# Design review: a minibinder for a Bacillaceae DUF370 protein

The binder covers a surface of strands and helices, part hydrophobic and part charged, on its target, a DUF370 domain-containing protein from Bacillaceae.

Target sequence: MYLHIGEEIMVRASEVVAIFDKRLLKTEWKETLTANSLEKIKNISKNNIKSIVVTTEYIYLSPLASTTLKKRLDEPPMSESVSNIGIS

Starting binder, 90 residues: MSELMKLVEEFKKDIRKKLPGPQYDFVANLIEGVARKYDKEYRKFKKTGKFSPKMQEYYELLKDMLEQLKDKSSLASKIINLIEEQMKQQ

The two are predicted to dock like this:
């Protein structure tokens, strides 16, 4: 299962460690990070960053809200949701 | 060292021991950073009796971060319970 985290970027759902709210950005959050971790930050947002997506390899600054991404992770894969289709 | 920061220290050790990968250590460090900011605002509240919007903001952020890790460490729930009790004092 893949999670779409903005634009063309897809990550494996199993590789997602955590999804943090944009309010973290208003803290000195980068001050707790090593140089190696800072190198793993990928900003994929063209405008407003709404969430921080931590995966096993990278840290993405995503334009999608953390609540949206969490809902996508909790939803079944599209192939498994066929039973809800069939209303006129 | 405050009661909160002692629990956070133990939480960081627990995460490092139970979960492979440097990104869990990254997450533990972020949680520590937010916890320190919350704790600073809580100590100001205890001294002055004046509740601050920053304390509320850090509380909500810290709780949201820890809730994602409850199934990884029971200390996450312990920390959440502590800060919930502290917020009732306002």
């Amino acid at each position: 299962m893949y999670l779409h985290i903005g634009e063309e970027i897809m990550v494996r759902a199993s590789e997602v460690v955590a999804i943090f709210d944009k309010r973290l950005l208003k803290t000195e959050w980068k001050e707790t990070l090593t140089a190696n971790s800072l190198e793993k930050i990928k900003n994929i947002s063209k405008n407003n960053i709404k969430s921080i997506v931590v995966t096993t390899e990278y840290i993405y600054l995503s334009p999608l809200a953390s609540t949206t991404l969490k809902k996508r992770l909790d939803e079944p894969p599209m192939s498994e949701s066929v039973s809800n289709i069939g209303i006129s | 060292m405050s009661e909160l920061m002692k629990l956070v220290e133990e939480f960081k050790k627990d995460i490092r021991k139970k979960l492979p990968g440097p990104q869990y250590d990254f997450v533990a460090n972020l949680i520590e950073g937010v916890a320190r900011k919350y704790d600073k605002e809580y100590r100001k509240f205890k001294k002055t009796g004046k509740f601050s919007p920053k304390m509320q903001e850090y509380y909500e952020l810290l709780k949201d971060m820890l809730e994602q890790l409850k199934d990884k460490s029971s200390l996450a729930s312990k920390i959440i319970n502590l800060i919930e009790e502290q917020m009732k004092q306002q």

The binder's second helix lies across target residues including F20, L24, W29, L33 and V54, while its third helix reaches target A18, R23 and K70. All structures and outcomes here come from computation, and none from experiment.

## Round 1: F26Y

The F26Y form of the binder is predicted to grip the target about as tightly as the start. In the second helix, F26 rests against target L33, V54 and I59. Tyrosine keeps L33 and trades the others for a hydrogen bond to target S37, apparently an even exchange. The start remains the running best.

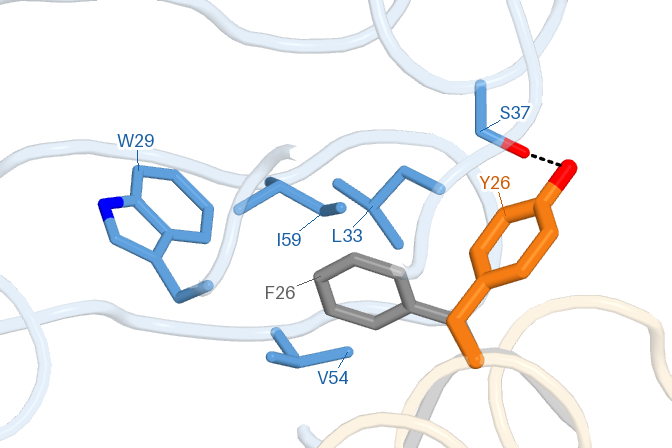
F26Y near target L33, S37, V54 and I59, with the old side chain gray, the new one orange and target residues blue. In every panel, a dashed line is a polar contact in that particular model; the description keeps to bonds found in a majority of the models.

## Round 2: Q68R

Adding Q68R to the binder should make predicted binding weaker. Q68, in the third helix, touches target A18 and K70 and hydrogen-bonds to the backbone of target I19. Arginine instead reaches target L73 and forms a salt bridge with target D74, which seems not to repay the loss. Q68 stays.

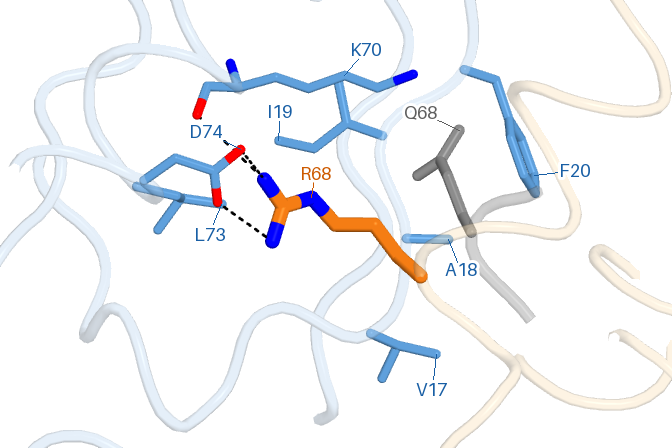
Q68R with target A18, I19, K70, L73 and D74.

## Round 3: D64K

D64K is expected to weaken binding. D64, also in the third helix, forms a salt bridge with target K70. Lysine gives this up and puts a positive charge near target R23, so lost attraction and added repulsion probably both contribute. The change is dropped.

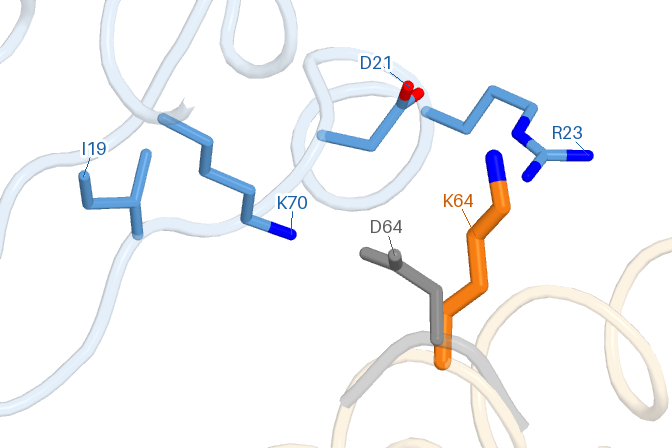
D64K with target R23 and K70.

## Round 4: N29F

The N29F form is predicted to grip the target more tightly. N29, in the second helix, only grazes target T32, whereas phenylalanine lies against target T27, E28, W29 and T32. The ring likely buries surface that the small amide leaves open. Binder Q23 also shifts its packing toward target K40 and I59. N29F becomes the running best.

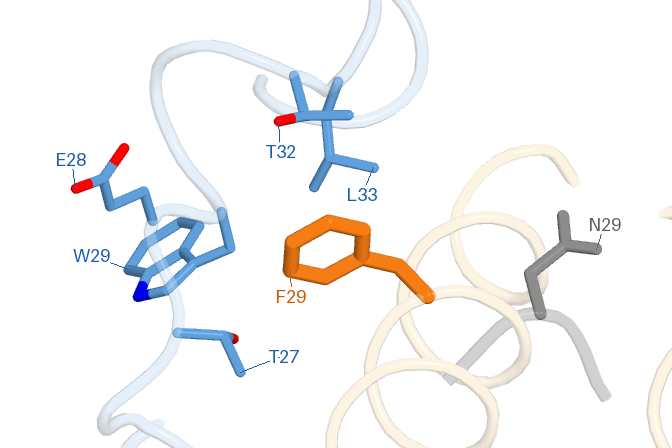
N29F with target T27, E28, W29 and T32.

## Round 5: Q23N

Adding Q23N to the running best should make modelled binding far weaker. Q23, early in the second helix, contacts target K40, E57 and I59 and hydrogen-bonds to the backbone of target T55 and T56. Asparagine keeps those bonds, but the pose shifts and binder P22 loses target N36, S37 and K40. The shorter amide may pull the binder out of position to reach the same backbone. Q23 stays.

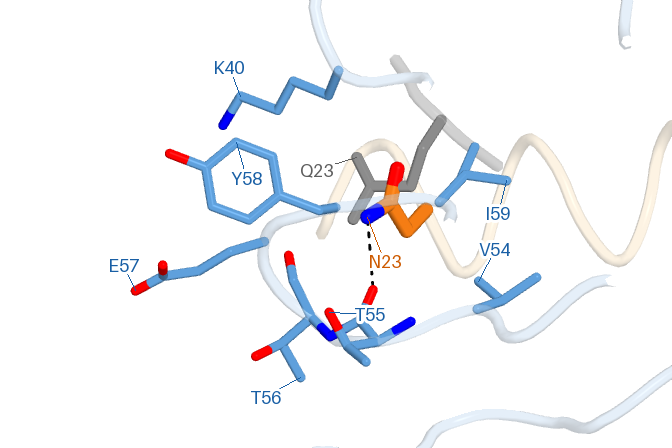
Q23N with target K40, T55, T56 and I59.

## Round 6: F26Y

F26Y, now alongside N29F, is expected to weaken binding. Here F26 sits among target W29, L33, I41 and I59. Tyrosine leaves W29 and I41 and hydrogen-bonds to the L33 backbone, while the pose shifts and binder P22 loses its bond to target S37. The contrast with round 1 suggests that tolerance for the hydroxyl depends on neighboring residues. F26 stays.

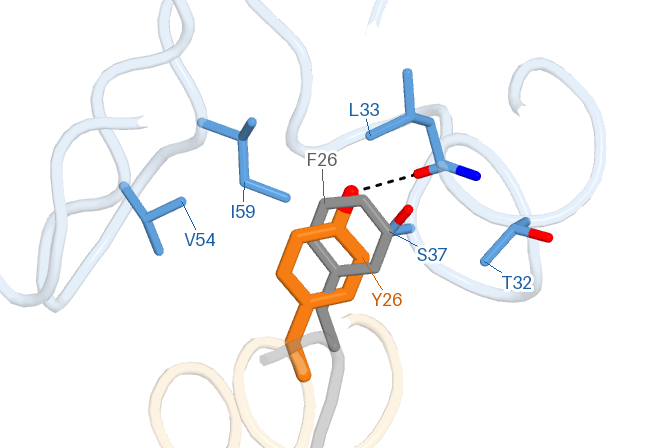
F26Y with target L33, S37, V54 and I59, the old binder overlaid on the new pose.

## Round 7: Q23M

The Q23M form is predicted to grip about as tightly as the running best. Methionine loses the hydrogen bonds to target T55 and T56, but keeps target K40, E57 and I59 and adds Y58. Packing by a similarly long side chain appears to compensate. The change is not carried forward.

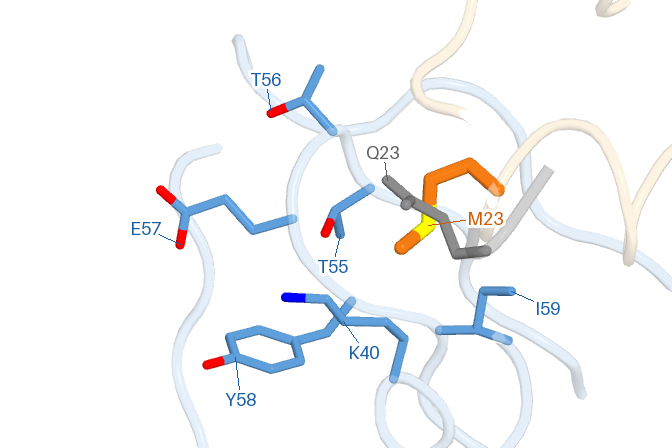
Q23M with target K40, E57, Y58 and I59.

## Round 8: Q23A

Adding Q23A should make computed binding weaker. Alanine gives up glutamine's packing and hydrogen bonds and merely brushes target V54 and T55. Taken with asparagine and methionine, this suggests that reach matters more here than the amide itself. Q23 stays.

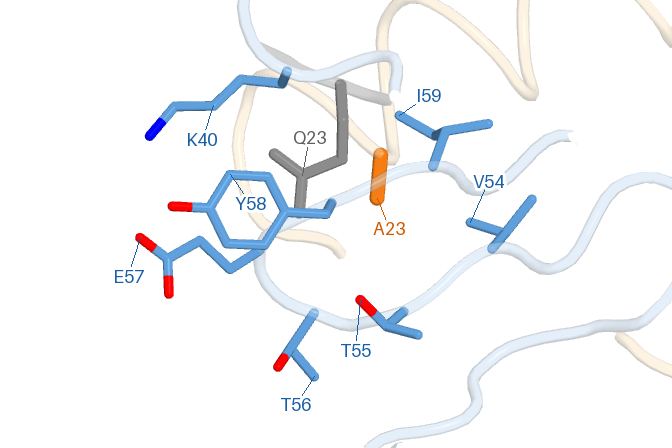
Q23A with target V54, T55, T56 and I59.

## Round 9: M65V

M65V is expected to leave binding about as it is. M65, in the third helix, meets target F20 and L24, and valine meets both too. A smaller aliphatic side chain seems sufficient for this hydrophobic patch. The running best keeps methionine.

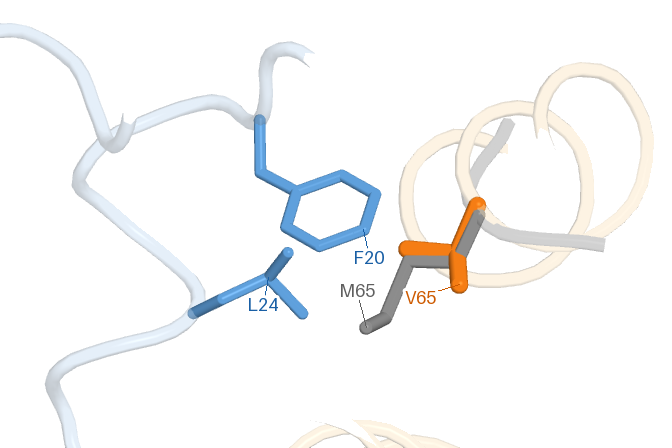
M65V with target F20 and L24.

## Round 10: P22R

The P22R form is predicted to grip far less tightly. P22, at the beginning of the second helix, nestles against target N36 and K40, and its backbone hydrogen-bonds to target S37. Arginine retains only K40, and the binder moves. Proline's compact, rigid ring may seat the helix in a way that a long, positive side chain beside a lysine cannot. P22 stays.

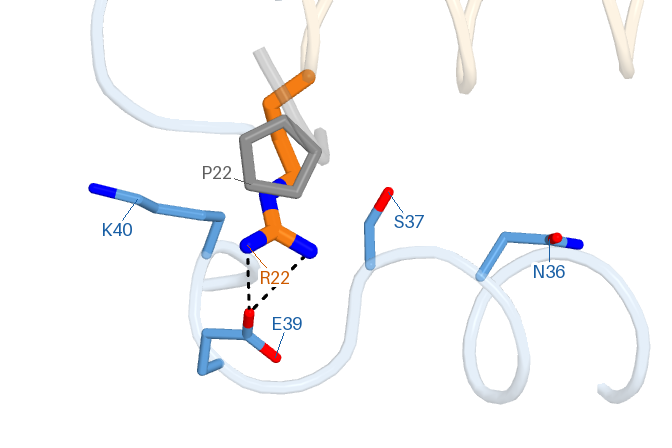
P22R with target N36, S37 and K40.

## Round 11: M65Y

Adding M65Y should make predicted binding far weaker. Tyrosine keeps target F20 and gains a hydrogen bond to the backbone of target D21, but loses methionine's contact with target L24. The bulky ring probably fits this patch poorly, and the change is dropped.

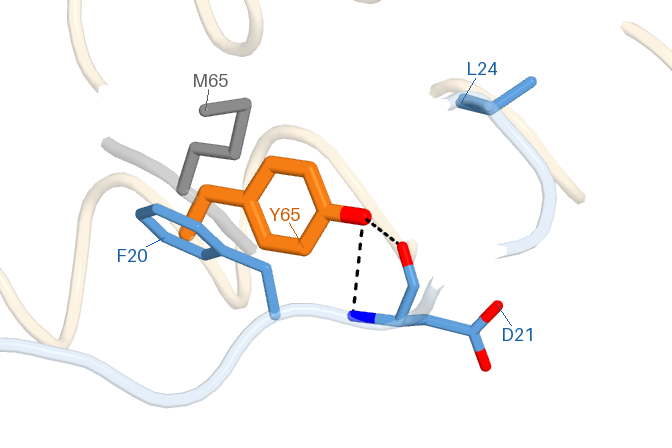
M65Y with target F20, D21 and L24.

## Round 12: M65E

M65E is expected to weaken binding. Glutamate touches target F20 and L24 just as methionine does, so these contacts alone do not explain the result. A likely cause is the cost of burying a charge against hydrophobic side chains. M65 stays.

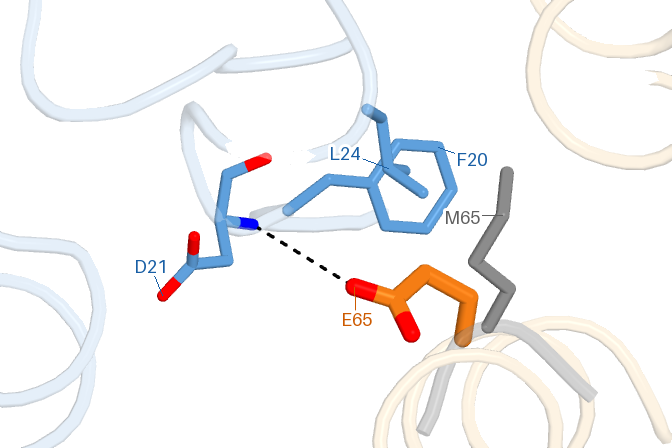
M65E with target F20, D21 and L24.

## Round 13: E57Q

The E57Q form is predicted to hold the target about as tightly. Binder E57, in the third helix, forms salt bridges with target R23 and K26, while glutamine scarcely reaches R23. Those bridges may add little, perhaps because water competes for the charges. The running best is unchanged.

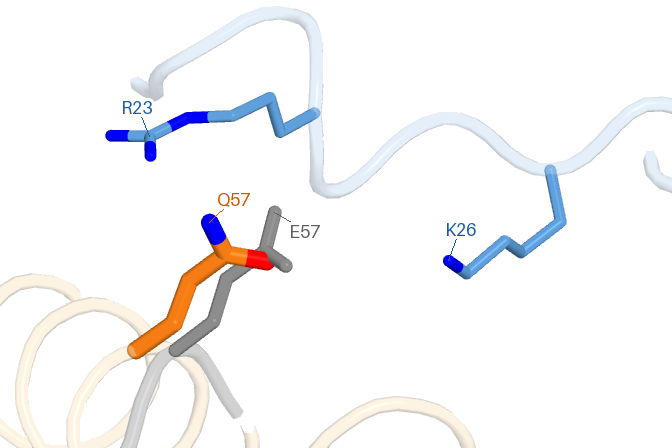
Binder E57Q with target R23 and K26.

## Round 14: D25E

Adding D25E should make modelled binding tighter. D25, in the second helix, hydrogen-bonds to target S37. Glutamate keeps that bond, lies against target L33 and T34, and hydrogen-bonds to both the side chain and backbone of T34. The extra methylene appears to bring the same charge within reach of more partners. D25E joins N29F in the running best.

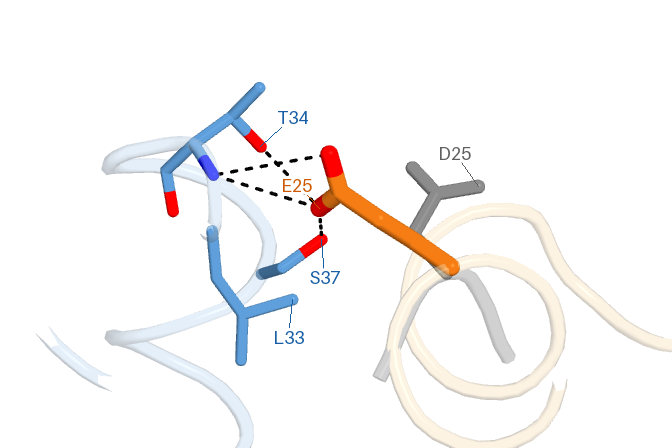
D25E with target L33, T34 and S37.

## Round 15: L19Y

L19Y is expected to weaken binding greatly. L19, in a binder loop, leans on target V17, whereas tyrosine finds no lasting contact. Binder Q23 and E25 also lose their hydrogen bonds to the backbone of target T55 and T34, respectively, which suggests that the larger ring unsettles the adjoining helix. L19 stays.

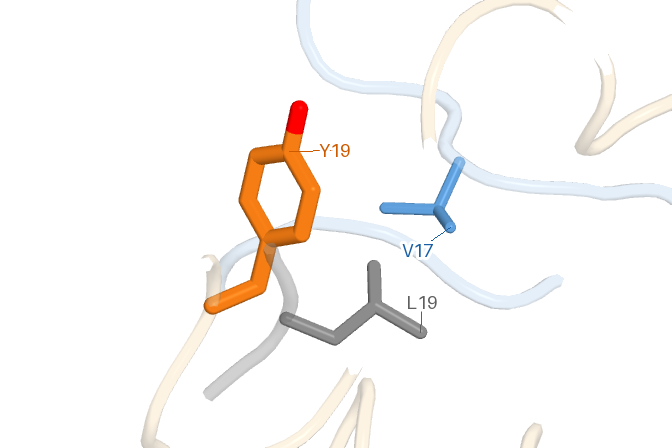
L19Y with target V17.

## Round 16: V34Q

The V34Q form is predicted to grip about as tightly as the running best. At this second-helix position, valine and glutamine both touch target L24. Binder F26 loses target W29 at no clear cost. The position seems to tolerate a polar side chain, but the change is not kept.

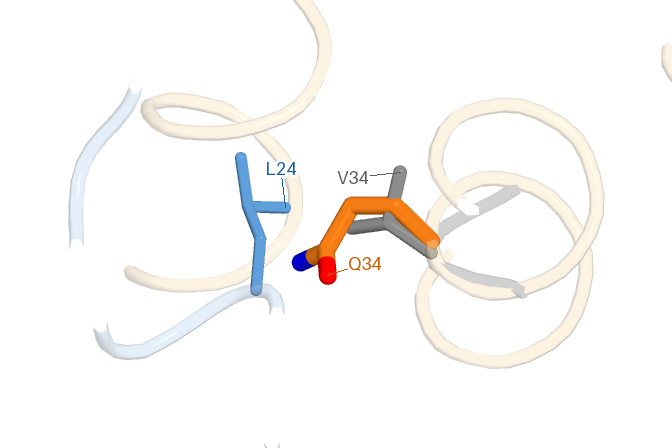
V34Q with target L24.

## The best design and what the target wants

The best design overall is D25E/N29F, predicted to bind far more tightly than the start, with a confidently modelled interface.

Final binder: MSELMKLVEEFKKDIRKKLPGPQYEFVAFLIEGVARKYDKEYRKFKKTGKFSPKMQEYYELLKDMLEQLKDKSSLASKIINLIEEQMKQQ

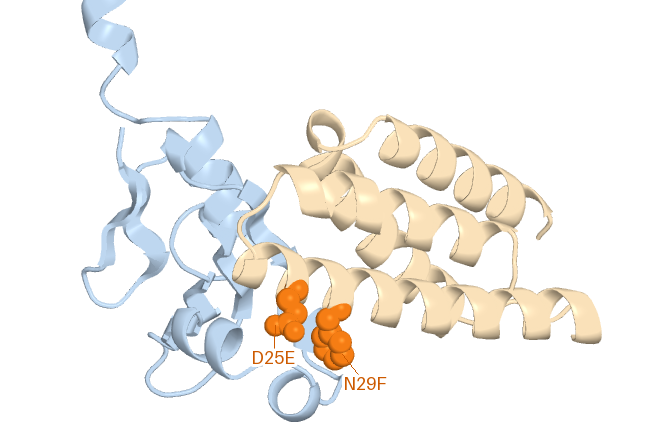
The whole final complex, with the target pale blue, the binder pale orange and the D25E/N29F side chains as orange spheres.

The predictions favor a second helix that lays hydrophobic rings on the target: binder F26 against target W29, L33 and I59, and binder F29 against target T27, W29 and T32. They favor glutamate at binder position 25 to reach target T34 and S37, proline at 22, a long side chain such as glutamine or methionine at 23, and leucine at 19.

On the third helix, they favor methionine or valine at 65 against target F20 and L24, aspartate at 64 facing target K70, and glutamine at 68 for the backbone of target I19. Binder positions 34 and 57 each tolerate glutamine.

The predictions argue against shortening binder position 23, placing a positive charge at 22, 64 or 68, or putting an acid at 65. They also disfavor tyrosine at 19 and 65, and at 26 once F29 is present.